The target is an anti-sigma factor antagonist from an unclassified Streptomyces.

Target sequence: MRRSVATIEVDEDERGPWTVFRVQGELDLVTSPRIRRRVHAAVAGGRHDLVMDLSGVRFCDSSGVGVLVASRRLLRSCGGRLRLILPEAGEGHVARVLAALGVQRLFEVYEDVDGALAGPSH

Starting binder: SEEEKEEVVEEFEKQREKLEDFSEKLLNNARKKGGKSEKYVEKEIDELFDLFLELFKDLLDEV

Computed backbone of the complex, before any changes:
Amino acid sequence: MRRSVATIEVDEDERGPWTVFRVQGELDLVTSPRIRRRVHAAVAGGRHDLVMDLSGVRFCDSSGVGVLVASRRLLRSCGGRLRLILPEAGEGHVARVLAALGVQRLFEVYEDVDGALAGPSH
Amino acid sequence: SEEEKEEVVEEFEKQREKLEDFSEKLLNNARKKGGKSEKYVEKEIDELFDLFLELFKDLLDEV
């Protein structure tokens, strides 16, 4: 019996001062190092304003949550910003994990990338 | 300010209850499945609470 390998796809796009990471797949112990490396590389390259689009993430465990926590901490340490798009609310596992942790209260959360790029508007 | 810190503490206490409720549901499901699922889920819950506390400390330091 062969075990399924967790996979993740990360598309990176630059939009003005923002670097947009579009993440799809499973975010867990196996895949999280790839995201961590992408965030670190962006910050090392002087890109301190990040949008992380998690709307395509189908699974997220504590390792995935750890990416969010570490990214928030890193960007705040350099005066940068982290904005999130979350999977749609509902009874799906990812939505329940993130709701239980209060991610919508602890992070800057937007409905979509265009909204995240526009930021708070009055 | 002390008011902002107090508000953060109140919010985190409410959110901790939600995380506890979520954790109980995860454990109940793992117990129904049997096997080694319960130990795996217990470890996940511990890690989620550690991360929750880390975020709370960070937020308190920021206000």
């Amino acid at each position: 019996m062969r075990r399924s390998v967790a996979t993740i796809e990360v598309d990176e796009d630059e939009r003005g001062p923002w670097t947009v990471f579009r993440v799809q797949g499973e975010l867990d112990l196996v895949t999280s190092p790839r995201i961590r490396r992408r965030v670190h590389a962006a910050v090392a390259g002087g890109r301190h304003d990040l949008v992380m689009d998690l709307s395509g993430v189908r699974f997220c465990d504590s390792s995935g949550v750890g990416v969010l926590v570490a990214s928030r901490r890193l960007l705040r340490s350099c005066g940068g910003r982290l904005r999130l798009i979350l999977p749609e609310a509902g009874e799906g596992h990812v939505a329940r994990v993130l709701a239980a942790l209060g991610v919508q209260r602890l992070f800057e959360v937007y409905e979509d990338v265009d909204g995240a790029l526009a930021g708070p508007s009055h | 300010s002390e008011e902002e810190k107090e508000e953060v503490v109140e919010e985190f206490e409410k959110q901790r209850e939600k995380l506890e409720d979520f954790s109980e549901k995860l454990l109940n499901n793992a117990r129904k499945k049997g096997g080694k699922s319960e130990k795996y889920v217990e470890k996940e819950i511990d890690e989620l609470f550690d991360l929750f506390l880390e975020l709370f400390k960070d937020l308190l330091d920021e206000v």

Every complex here is modelled, and every effect on binding is computed from those models rather than measured.

## Candidate 1

The binder takes F to M at position 22, L to I at 59 and E to D at 62. Predicted affinity falls sharply below the starting design, which remains the reference. F22 lies against target R96, V97 and A100, whereas M22 misses V97. Although I59 meets target L106 and D62 keeps the salt bridges, binder Q15 loses its hydrogen bonds, suggesting a loosened first helix.

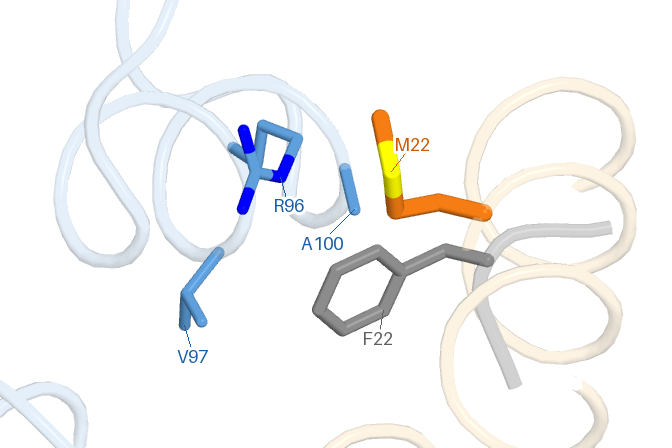
F to M at position 22, with the old side chain gray, the new orange, and target R96, V97 and A100 blue. These views use one predicted model apiece and draw its polar contacts as dashes; the text counts only contacts that most of the models share.

## Candidate 2

With Q to F at position 15, K to Y at 18 and E to L at 44, computed binding goes down steeply. No reliable placement emerges. In the reference, Q15 hydrogen-bonds to the target backbone at A99 and A100, and E44 to target S62. Their hydrocarbon replacements cannot supply those side-chain bonds.

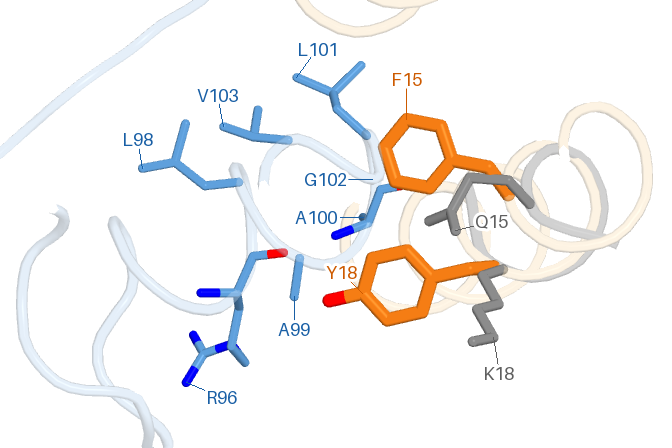
Q to F at position 15 and K to Y at 18, overlaid on the reference pose near target R96, A99 and A100.

## Candidate 3

Substituting Q to R at position 15, L to E at 53 and E to M at 54 brings a large fall in predicted affinity. R15 still touches target G102 but forfeits the backbone hydrogen bonds, and M54 cannot form the salt bridge to target R73. Either loss may matter. Position 53 makes no lasting contact.

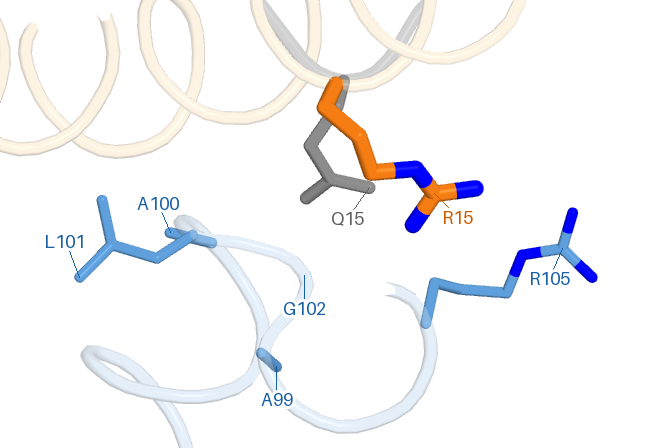
Q to R at position 15, beside target A99, A100 and G102.

## Candidate 4

This candidate combines Q to V at position 15, E to L at 44 and L to P at 55. Computed binding goes far down, leaving the pose uncertain. Two hydrogen-bonding side chains disappear, and proline probably distorts the second helix where L55 rests on target V69, L106 and F107.

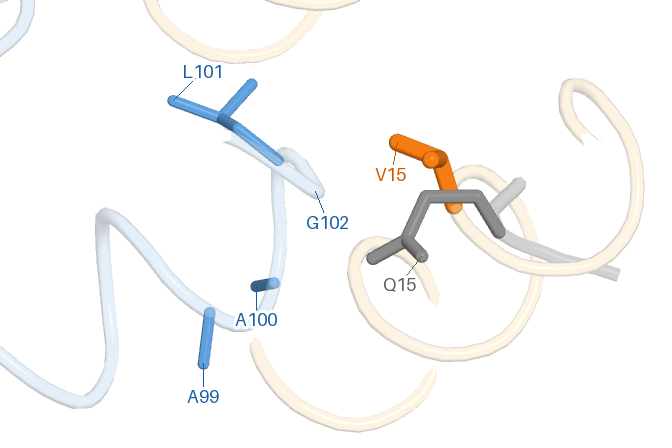
Q to V at position 15, superimposed on the reference pose beside target A99 through G102.

## Candidate 5

After E to T at position 47 and D to K at 58, predicted affinity falls heavily. The model finds no convincing arrangement. Threonine may be too short to retain the hydrogen bond to target S62, while lysine puts a positive charge where aspartate pairs with target R73.

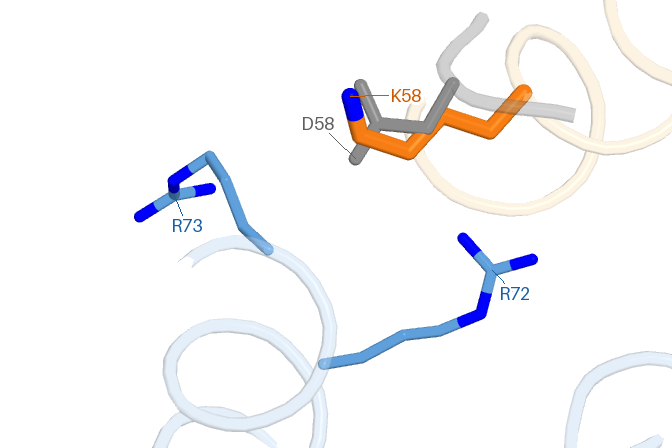
D to K at position 58, with target R72 and R73.

## Candidate 6

The substitutions are Q to D at position 15, D to L at 58 and L to M at 59. Computed binding goes down. D15 trades backbone hydrogen bonds for a salt bridge to target R105, and L58 trades the bridge to target R73 for contact with L106. M59 settles against target R105 and L106, but the polar losses apparently outweigh these gains.

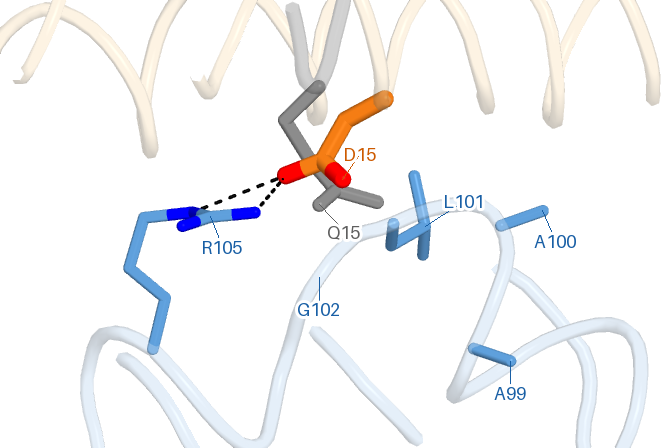
Q to D at position 15, near target A99, A100 and R105.

## Candidate 7

Changing E to A at position 11, L to F at 55 and E to Y at 62 makes predicted affinity fall sharply. Without a dependable pose, the fit of F55 is unknown. A plausible cause is the removal of two acids, since E11 pairs with target R105 and E62 with target R72 and R76.

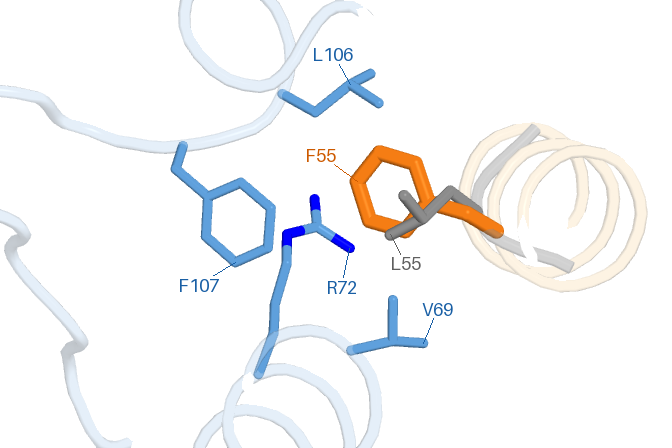
L to F at position 55, among target V69, L106 and F107.

## Candidate 8

Here L to F at position 48 accompanies E to N at 54 and L to F at 55, and computed binding goes down. Both rings touch more of the target, yet binder L51 loses target V69 and binder F52 loses target L101, hinting at crowding. Neutral N54 also gives up the salt bridge to target R73.

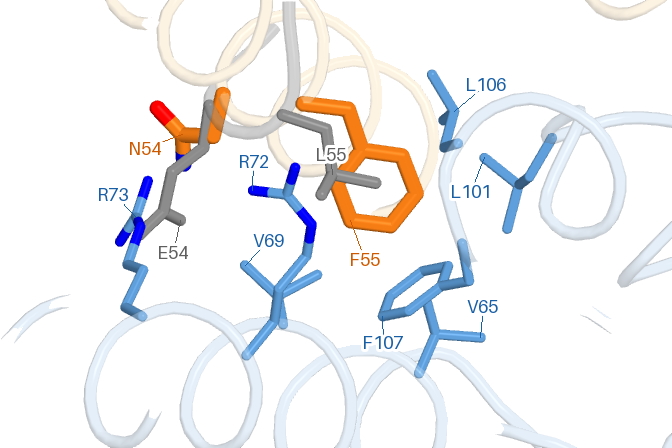
L to F at position 55 and E to N at 54, with target V65, V69, R73 and L106.

## Candidate 9

With F to H at position 12 and L to M at 59, predicted affinity rises, and this design becomes the reference. L59 only grazes target R72 and L106, whereas the longer, flexible methionine lies along R105 and L106. Binder L55 gains target L101 and binder D58 gains target L106, while contacts around target V69 recede. H12 merely brushes target R105, so M59 seems the likelier contributor, though neither substitution is tested alone.

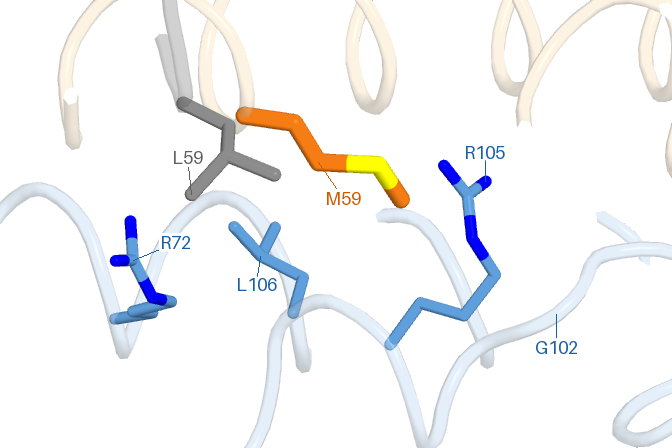
L to M at position 59, beside target R72, R105 and L106.

## Candidate 10

On this new reference, E to Q at position 54 and E to D at 62 leave computed binding essentially unchanged. Neither is adopted. The shorter D62 still pairs with target R72 and R76, suggesting that charge matters more than length. Q54 loses the bridge to target R73 at little apparent cost.

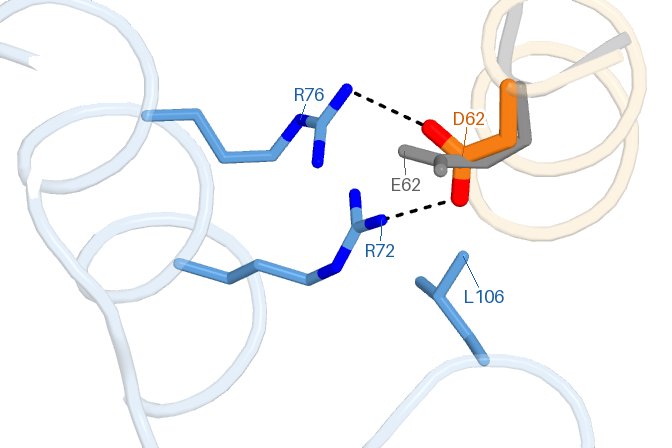
E to D at position 62, with target R72 and R76.

## Candidate 11

The binder receives Q to D at position 15, L to K at 51 and E to R at 62. Predicted affinity falls steeply. D15 again lacks the backbone hydrogen bonds, and K51 brings charge against nonpolar target V65. R62 finds the target backbone at R105 and L106 but replaces its salt bridges with likely repulsion from target R72.

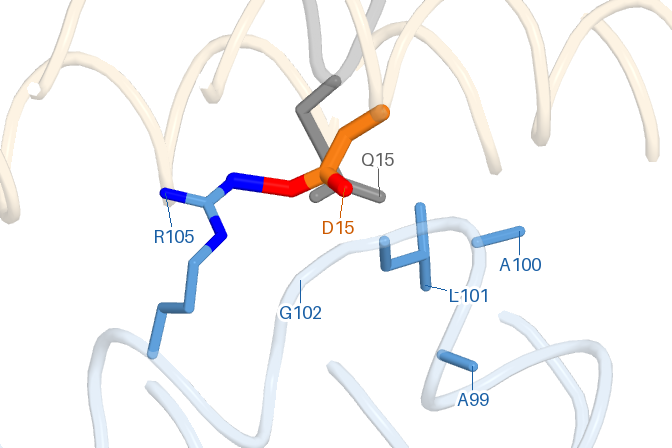
Q to D at position 15, alongside target A99, A100 and R105.

## Candidate 12

Given E to M at position 47, L to W at 51 and F to Y at 52, computed binding goes down. M47 loses the hydrogen bond to target S62, while Y52 stays on L101. W51 bonds to the target's S62 backbone and spreads onto G66 and V69. Binder L55, D58 and M59 meanwhile lose target L101, L106 and R105 respectively, as though the bulky indole shifts the helix.

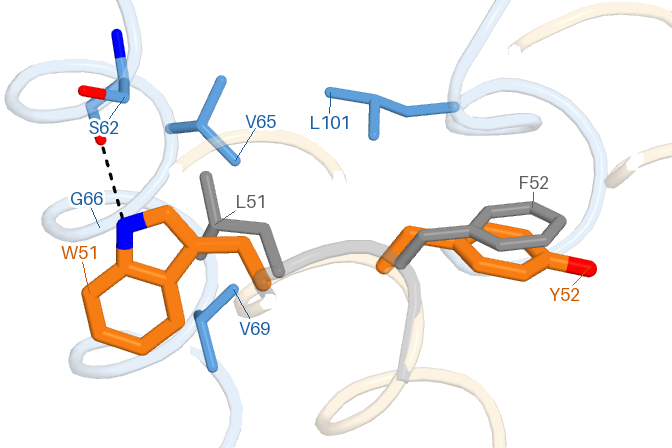
L to W at position 51 and F to Y at 52, with target S62, V69 and L101.

## Candidate 13

This candidate carries Y to R at position 40, L to V at 51 and E to D at 62. Predicted affinity rises, and all three enter the reference. V51 keeps target V65 and exchanges S62 for L101, while binder L55 regains target V69. The smaller side chain may let the helix seat better. D62 preserves the salt bridges, and contacts cannot explain any contribution from R40, which has no stable target partner.

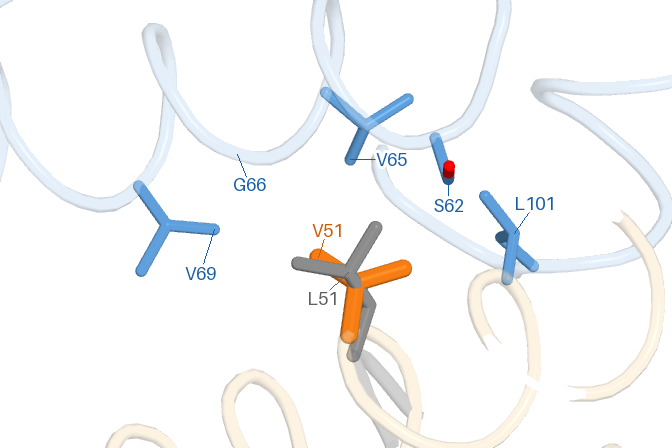
L to V at position 51, among target S62, V65 and L101.

## Candidate 14

Following K to E at position 18 and L to I at 48, computed binding goes down sharply. I48 retains target L101 but leaves S62, and binder E44 loses a hydrogen bond to that serine. Branching nearer the backbone may disturb the local fit. K18 only skims target A100, although its charge reversal could also contribute.

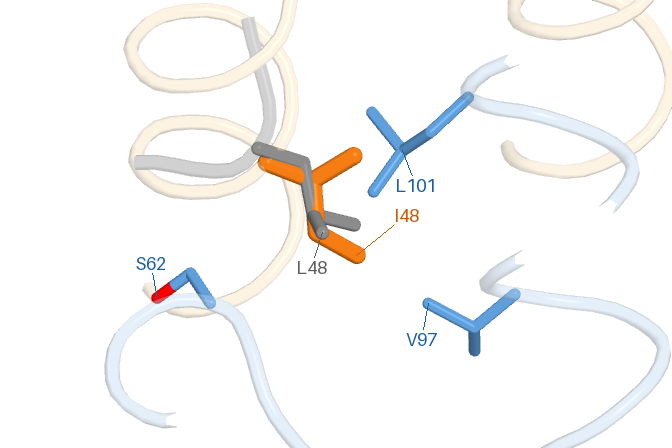
L to I at position 48, with target S62, V97 and L101.

## Candidate 15

Pairing E to D at position 11 with D to Y at 58 produces a fall in predicted affinity. D11 gains a salt bridge to target R105, and Y58 hydrogen-bonds to target R73. That arginine, however, loses its ionic pairing with both binder positions 54 and 58, which a neutral hydrogen bond probably cannot replace.

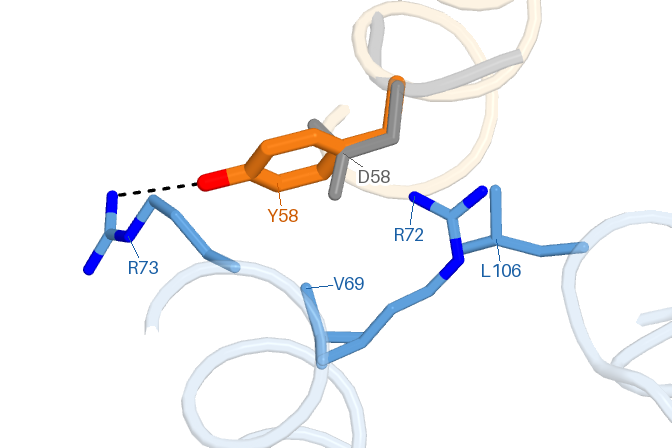
D to Y at position 58, near target V69, R73 and L106.

## Candidate 16

With V to T at position 9 and E to Q at 54, computed binding holds about level, and the reference stands. T9 has no persistent target contact. Losing the bridge from position 54 again appears tolerable, perhaps because binder D58 still pairs with target R73.

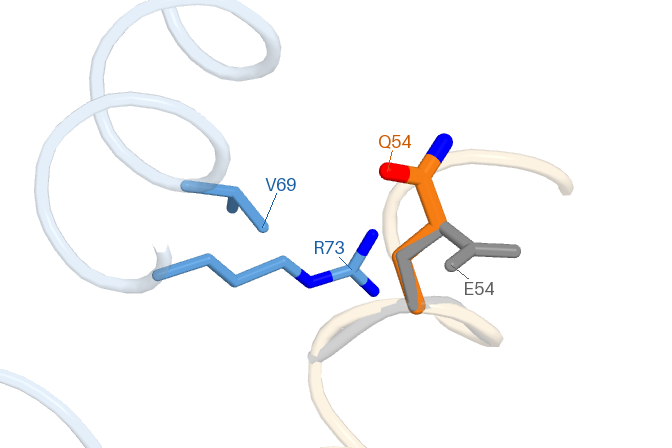
E to Q at position 54, beside target V69 and R73.

## What the predictions favor

Candidate 13 is the best design, with predicted affinity far above the start and a confidently modelled interface. It carries F to H at position 12, Y to R at 40, L to V at 51, L to M at 59 and E to D at 62.

Final binder: SEEEKEEVVEEHEKQREKLEDFSEKLLNNARKKGGKSEKRVEKEIDELFDVFLELFKDMLDDV

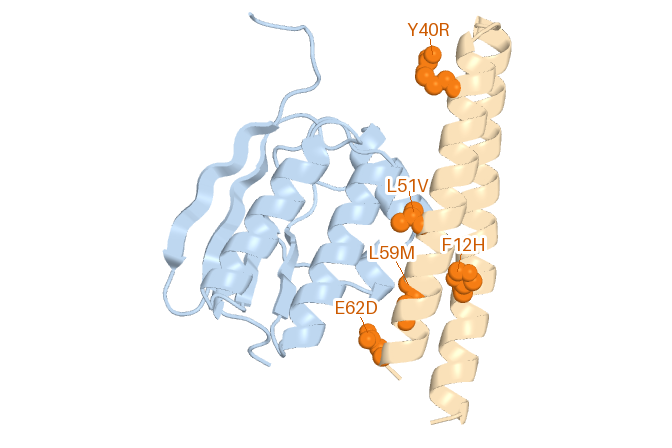
The final complex, with the target pale blue, the binder pale orange and the substituted side chains as orange spheres.

The predictions favor a closely fitted hydrophobic center. Binder L19 and F22 cover the target around A100, while L48, V51, F52 and L55 surround target L101, and flexible M59 reaches target R105 and L106. Around this center they favor specific polar partners: glutamine at 15 for the target's A99 and A100 backbone, glutamates at 44 and 47 for S62, aspartate at 58 for R73, and either acid at 62 for R72 and R76.

They disfavor replacing binder Q15, placing aromatics at 48, 51 or 55, putting proline in the second helix, and removing or reversing the charge at 58 or 62. Because the substitutions come in groups, each preference remains an inference.